Engineer: A tyrosine on a strand of Immunity protein 50, from Streptomyces, lies in the middle of the site covered by this 66-residue minibinder.

The target is: MSWTSFLTNPVGIETIYGGHPPELAAVPLHAVDFSREGPLLTLRFDMPSYPETPPKKWSVQGFDTAQVTMALAGVRTVSLTGFTSDPVVDIVLSGGDGVAVEICSDSVQLQASAAVVYIAQISGYRTAGAAGSA

The starting binder is: SLPKLKSLIRKLERLLNEHPDPDLRAKLEFYQRQANDGGITAEKIALYTNLINAAIPSIKILVELN

This is the structural model for those sequences.
């Protein structure tokens, strides 16, 4: 069962990856944001791999990285222990009465439960040092 | 709040008029009926608000991919 099966809006991320999105293992986590409006937890991270058939707009710009903002809305519980300036984490979604997220690394532990989870944004960019080929 | 939910329903409707999606259209019509139900609860207002906020980026993501 893919992690995208827990999303309310899986079609975008599944389309980008041809129906085979990678597991969220060893992903760079750029931001964790909490808002009382929802309540909302948002996670911004890079996908572990770039899609083999990327959007044409991304190809013409030479992008090599896909970035996702994932939102958990109607947050019921959240705990976060640790945090560093460059966390690389595993992200696991699970179901039940709503959805749960677990984020794990050597230095960061986050657990949360919420009513729904969805993708708020997918974007591309080019990492430094990836210049040259196209 | 119910006024915010109705505003989001109108936003979703405008996006769907421009970018048709039959599955999301059916959900929109469900949300319209629920928002006009005089007995809608605060819990349902919050849930539907969250679901519409999830649906709007879904349309925008698919537009960006094309």
């Amino acid at each position: 069962m893919s992690w995208t099966s827990f999303l309310t809006n899986p079609v975008g991320i599944e389309t980008i990856y041809g129906g085979h999105p990678p597991e969220l293992a060893a992903v760079p986590l750029h931001a964790v944001d909490f808002s009382r409006e929802g309540p909302l937890l948002t996670l911004r991270f890079d996908m572990p791999s770039y899609p083999e058939t990327p959007p044409k707009k991304w190809s013409v710009q030479g992008f090599d990285t896909a970035q996702v903002t994932m939102a958990l809305a109607g947050v019921r519980t959240v705990s976060l222990t640790g945090f560093t300036s460059d966390p690389v984490v595993d992200i696991v979604l699970s179901g039940g009465d709503g959805v749960a997220v677990e984020i794990c690394s050597d230095s960061v532990q986050l657990q949360a439960s919420a009513a729904v989870v969805y993708i708020a944004q997918i974007s591309g960019y080019r990492t430094a040092g990836a210049a040259g080929s196209a | 709040s119910l006024p915010k939910l109705k505003s989001l329903i109108r936003k979703l409707e405008r996006l769907l008029n421009e970018h048709p999606d039959p599955d999301l259209r059916a959900k929109l019509e469900f949300y319209q009926r629920q928002a006009n139900d005089g007995g809608i609860t605060a819990e349902k207002i919050a849930l539907y608000t969250n679901l519409i906020n999830a649906a709007i980026p879904s349309i925008k993501i698919l537009v960006e991919l094309n």

Analyst: That is target Tyr118, which meets Ala54 and Pro57 on the binder's third helix. All structures and binding effects here are computed, not measured. Each design is compared with the incumbent, the best so far.

Engineer: Take phenylalanine in place of binder Asn50, which rests against target Ala73. Is that a stronger binder than the start, or a weaker one?

Analyst: Neither; predicted binding is about equal, so asparagine stays. The ring keeps target Ala73 and adds Gly38, Gly74 and Ala115, but covering that patch apparently earns little.

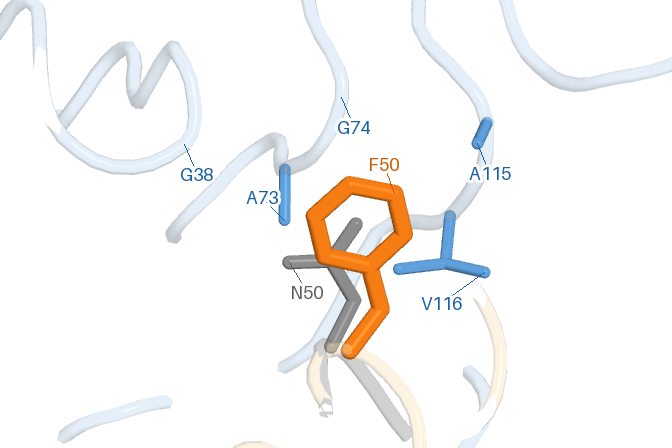
Phenylalanine (orange) in place of binder Asn50 (gray), with target Gly38, Ala73, Gly74, Ala115 and Val116 in blue. Here and below, any dashes link polar atoms that lie close in one sampled model; the text counts only contacts that most of the models share.

Engineer: Binder Ser58 touches target Asn9. Would glutamine in place of Ser58 be worth keeping?

Analyst: Yes, predicted binding improves, and this becomes the incumbent. Glutamine meets both Asn9 and Val11 of the target, probably thanks to its longer reach. Binder Ala54 also picks up target Thr8, and binder Ile61 picks up target Gly12.

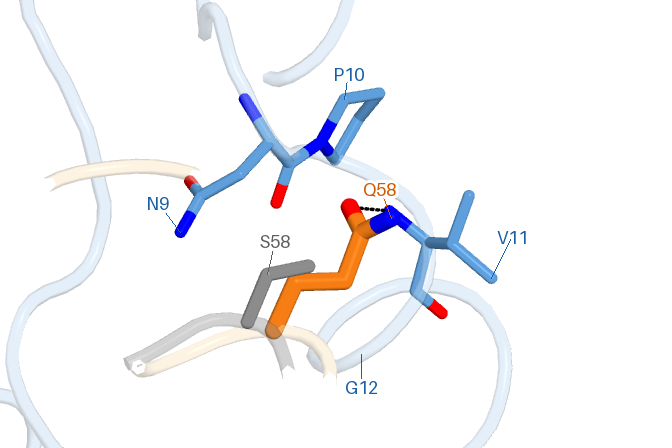
Glutamine in place of binder Ser58, beside target Asn9, Pro10, Val11 and Gly12.

Engineer: I need a binder at least as good as the incumbent. Does isoleucine in place of Gln58, which spans target Asn9 and Val11, clear that bar?

Analyst: No, it is predicted to fall far short. The binder cannot be placed reliably, so there are no contacts to interpret. Isoleucine branches next to the backbone and lacks a polar tip, and either feature might be at fault.

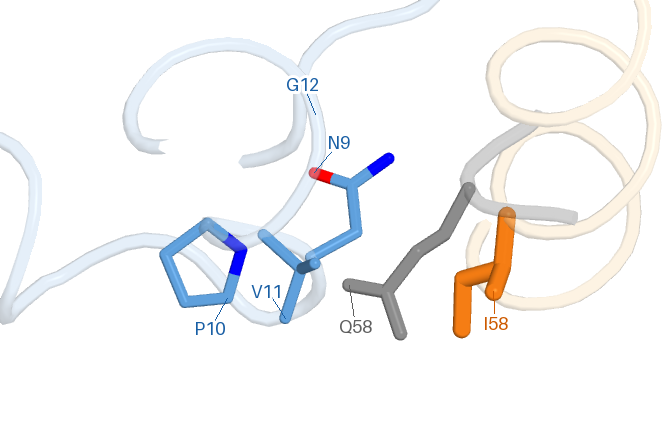
Isoleucine in place of binder Gln58, with target Asn9 through Gly12.

Engineer: Binder Asn53 only grazes target Tyr118. Is the binder improved by valine in place of Asn53?

Analyst: It appears not; modelled binding worsens. Valine settles against Tyr118, and binder Leu51 and Glu64 gain contacts. However, binder Ala54 loses target Thr8 and its backbone hydrogen bond to target Asn9, while binder Gln58 loses target Val11. Those losses may outweigh the gains.

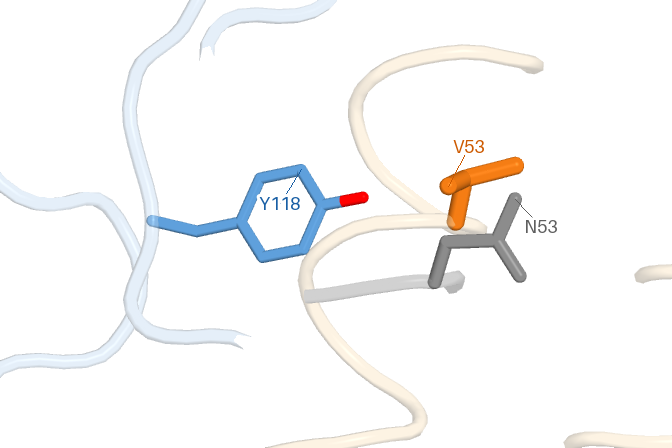
Valine in place of binder Asn53, beside target Tyr118.

Engineer: Binder Ala55 has no lasting contact with the target. Is tyrosine in place of Ala55 likely to be harmful?

Analyst: No, the predicted benefit is large, and tyrosine joins Gln58 in the incumbent. It lies against target Thr8, so the ring plausibly covers loop surface that alanine's methyl group cannot reach.

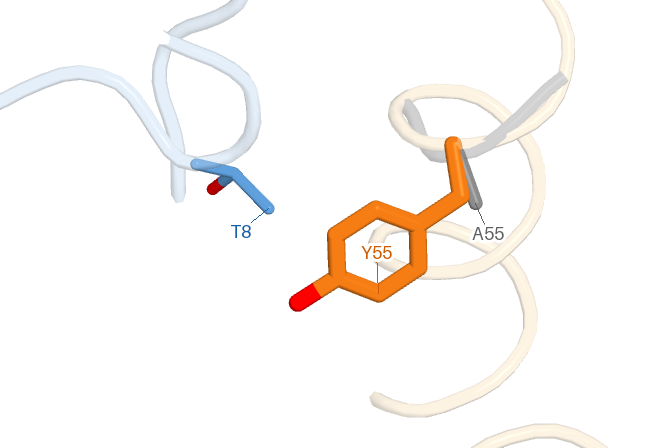
Tyrosine in place of binder Ala55, beside target Thr8.

Engineer: Binder Asn50 now touches target Ala73 and Val116. Is threonine in place of Asn50 a gain or a loss?

Analyst: A loss, by the predictions. Threonine holds Val116 but gives up Ala73, which both asparagine and phenylalanine reach. Its short, branched side chain may suit this helical position poorly.

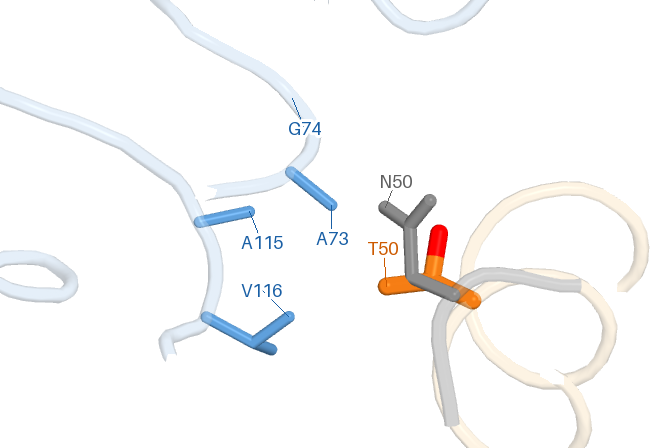
Threonine in place of binder Asn50, with target Ala73, Gly74, Ala115 and Val116.

Engineer: With serine in place of binder Asn53, which skims target Tyr118, is the design stronger or weaker?

Analyst: Neither; it is expected to bind equivalently, and the incumbent stands. Serine makes fuller contact with Tyr118, but that seems to add little.

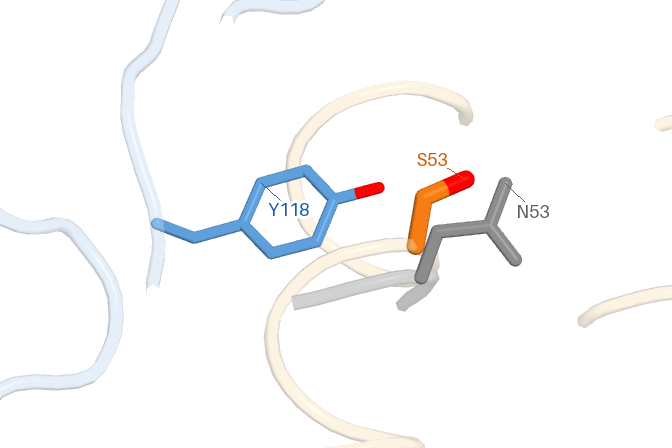
Serine in place of binder Asn53, beside target Tyr118.

Engineer: Binder Pro57 sits on target Tyr118 and Ala120, and binder Glu64 forms a salt bridge with target Lys57. Would alanine in place of Pro57, together with aspartate in place of Glu64, be worth keeping?

Analyst: Yes, computed binding improves, and both carry forward. Alanine keeps proline's partners, while aspartate trades the salt bridge for a backbone hydrogen bond with Lys57. Binder Leu51 gains target Val116, and binder Leu65 gains target Trp58. Removing proline may let the helix sit more regularly, though neither replacement can be credited alone.

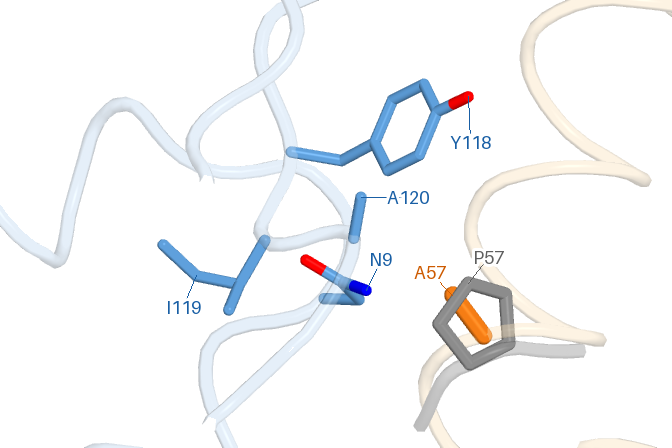
Alanine in place of binder Pro57, with target Asn9, Tyr118, Ile119 and Ala120.

Engineer: Binder Tyr55 covers target Thr8, and binder Ile61 lies against target Ile119, Gln121 and Ile122. Does histidine in place of Tyr55, with leucine in place of Ile61, at least match the incumbent?

Analyst: No, it falls short in the predictions. Histidine hardly reaches Thr8, leucine keeps isoleucine's partners, and binder Ala57 loses target Ala120. Poorer coverage of Thr8 would fit the alanine result at position 55, but leucine's different shape may also matter.

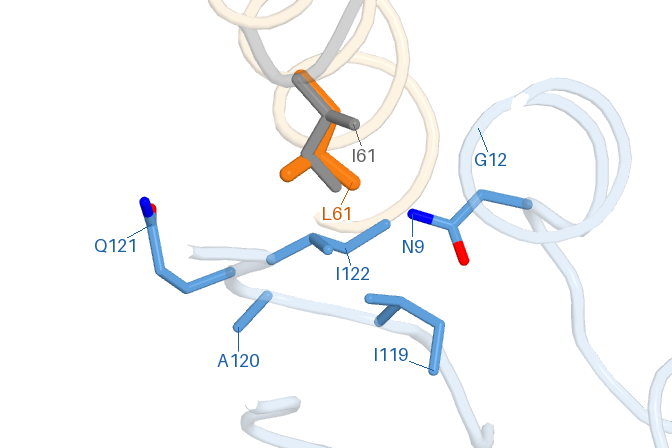
Leucine in place of binder Ile61, with target Asn9, Gly12 and Ile119 through Ile122.

Engineer: Binder Leu51 touches target Thr8 and Val116. Binder Ala54 touches target Thr8, Asn9 and Tyr118, with a backbone hydrogen bond to Asn9. Do glutamine in place of Leu51 and glycine in place of Ala54 improve the binder?

Analyst: It appears not; predicted binding hardly moves, and neither is kept. Glutamine only brushes leucine's partners, and glycine retains just the hydrogen bond, which needs no side chain. Binder Asn53 now leans on Tyr118, and binder Gln58 hydrogen-bonds to the backbone of target Val11, which may compensate.

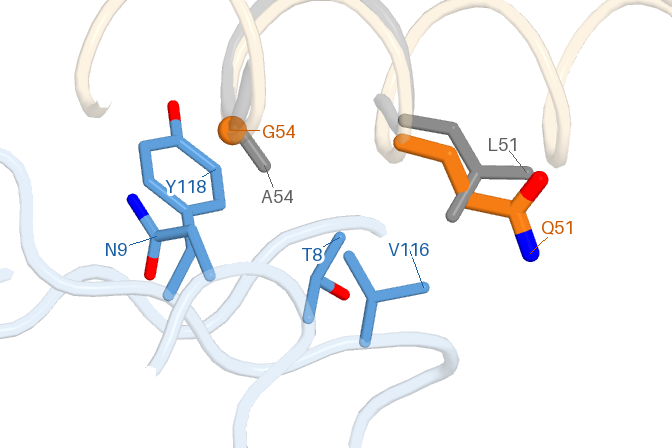
Glutamine in place of binder Leu51 and glycine in place of Ala54, with target Thr8, Asn9, Val116 and Tyr118.

Engineer: Is tryptophan in place of binder Gln58, which contacts target Asn9 and Val11, likely to be harmful?

Analyst: Yes, it is predicted to harm binding. Tryptophan touches the same residues, but binder Ala54 no longer nestles against Asn9. The bulky ring may disturb the neighbouring fit.

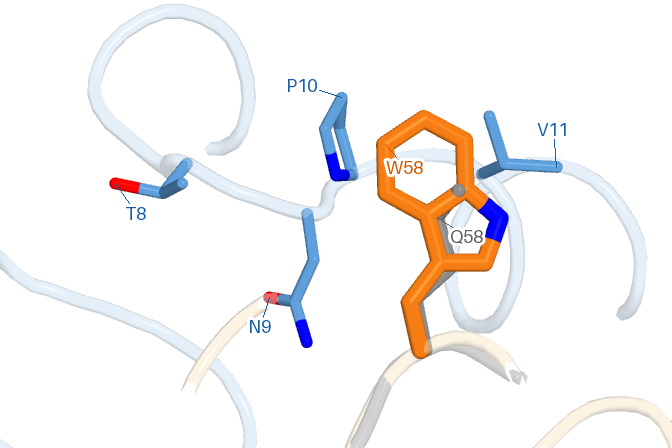
Tryptophan in place of binder Gln58, with target Thr8, Asn9, Pro10 and Val11.

Engineer: Binder Leu47 scarcely reaches target Val116. Is phenylalanine in place of Leu47 a gain or a loss?

Analyst: Seemingly a wash in the predictions, so leucine stays. The ring does rest on Val116, but perhaps too near the edge of the interface to matter.

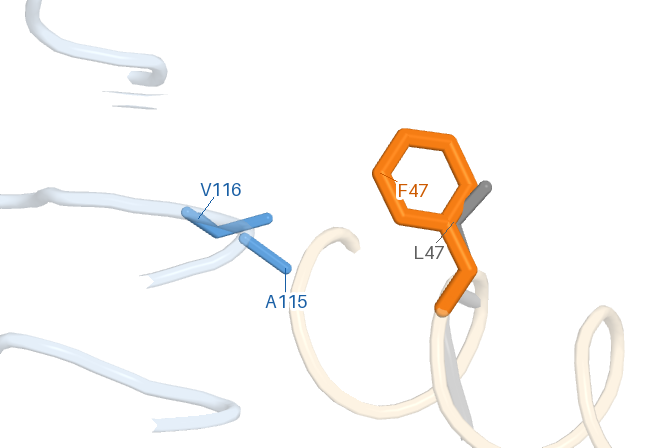
Phenylalanine in place of binder Leu47, beside target Ala115 and Val116.

Engineer: Binder Lys4, on the first helix, has no stable target contact, and binder Asn53 still grazes target Tyr118. With arginine in place of Lys4 and isoleucine in place of Asn53, is binding stronger or weaker?

Analyst: Neither, as modelled, so the incumbent remains. Arginine finds no steady partner, and isoleucine lies against Tyr118. Binder Gln58 gains a hydrogen bond to the backbone of target Val11, while binder Ala57 loses target Ala120. Isoleucine branches as valine does, so branching alone is unlikely to explain valine's earlier loss.

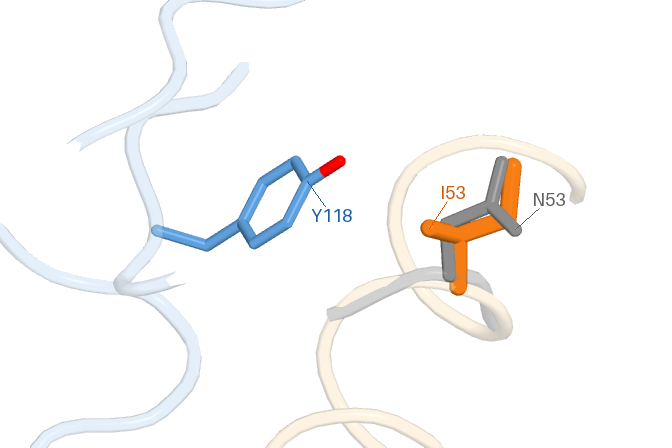
Isoleucine in place of binder Asn53, beside target Tyr118.

Engineer: Consider glycine in place of that same Lys4, plus proline in place of binder Leu51, which bridges target Thr8 and Val116. Would the pair be worth adopting?

Analyst: No, predicted binding declines. Proline loses Val116 and only skims Thr8, and glycine has no steady contact. Glutamine also loosens those contacts in a design that holds level, so helix destabilization is a plausible cause. Either proline or glycine could contribute.

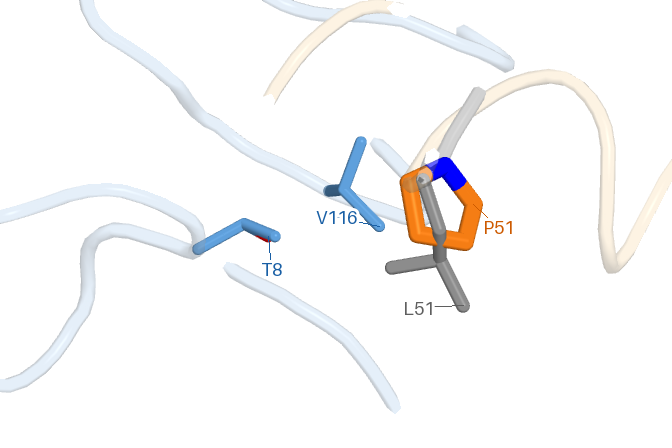
Proline in place of binder Leu51, with target Thr8 and Val116.

Engineer: Now take methionine in place of Leu51 and glutamate in place of Ile61. The leucine meets target Thr8 and Val116, and the isoleucine meets target Ile119, Gln121 and Ile122. Does this design reach the incumbent's level?

Analyst: No, its computed binding is far worse. Methionine keeps only Val116, and glutamate touches target Gly12 and Ile122. Binder Ala57 loses target Tyr118 and Ala120, binder Asn50 leaves Val116 to touch and hydrogen-bond with Tyr118, and binder Leu47 gains Val116. A charge beside hydrophobic strand residues probably shifts the helix, although methionine's share is unknown.

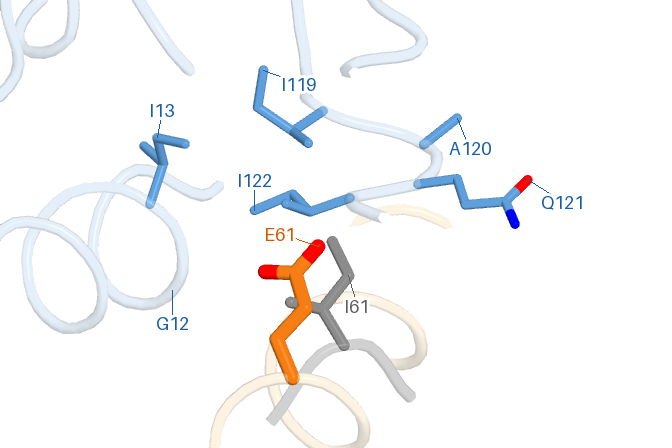
Glutamate in place of binder Ile61, with target Gly12, Ile13 and Ile119 through Ile122.

Engineer: Binder Leu8, on the first helix, has no regular target partner, and the binder's terminal Asn66 just brushes target Lys57. Do valine in place of Leu8 and glutamine in place of Asn66 improve it?

Analyst: It appears not; predicted binding is about the same. Valine makes no steady contact either. Glutamine forms a backbone hydrogen bond with Lys57, which may be worth little at a flexible chain end.

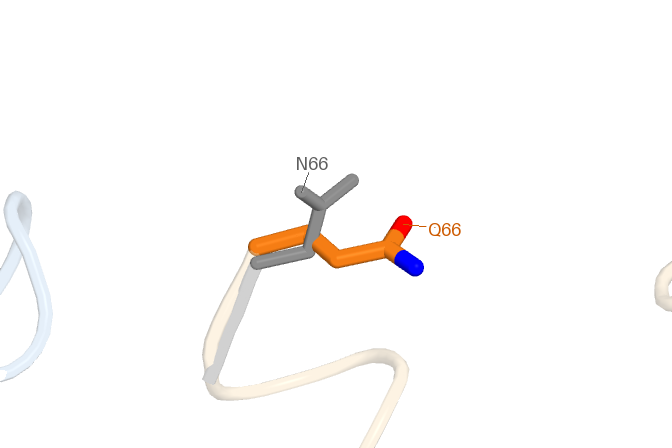
Glutamine in place of binder Asn66, with no target residue near enough to show.

Engineer: Which design is best overall?

Analyst: The one with tyrosine in place of Ala55, alanine in place of Pro57, glutamine in place of Ser58 and aspartate in place of Glu64. It is predicted to bind far better than the start, with a confidently modelled interface.

Its sequence is: SLPKLKSLIRKLERLLNEHPDPDLRAKLEFYQRQANDGGITAEKIALYTNLINAYIAQIKILVDLN

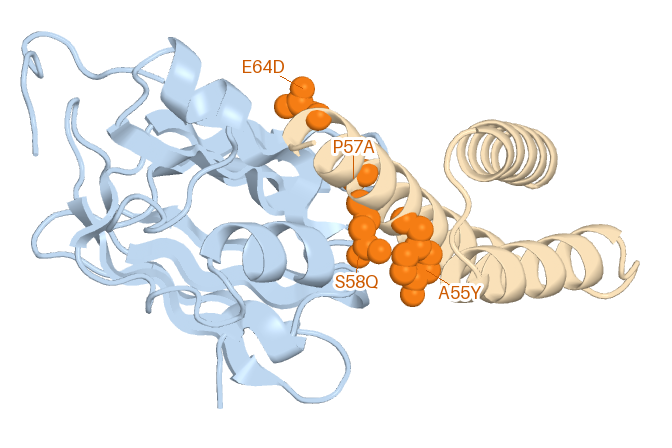
The final complex, with the target pale blue, the binder pale orange and the side chains that differ from the start as orange spheres.

Engineer: What does this target want from a binder?

Analyst: The predictions favor a helix lying along target Thr8 to Val11 and the strand residues from Val116 to Ile122. On the first side, they favor a large aromatic at binder position 55, with tyrosine giving the clearest single gain, and glutamine at 58 over serine, isoleucine or tryptophan. Binder Ala54 supplies a backbone hydrogen bond to target Asn9, and binder Leu62 covers target Val11.

Along the strand, they favor isoleucine at binder position 61, and asparagine or phenylalanine at 50 to reach target Ala73. Binder Ala57 and Asp64 are supported as a pair, and hydrophobic binder Leu65 meets target Ile16 and Trp58.

Extra contact at binder positions 47, 53 and 66 brings no predicted gain, and threonine at 50 and valine at 53 are disfavored. Designs with paired replacements also suggest avoiding proline within the binding helix and a negative charge at 61.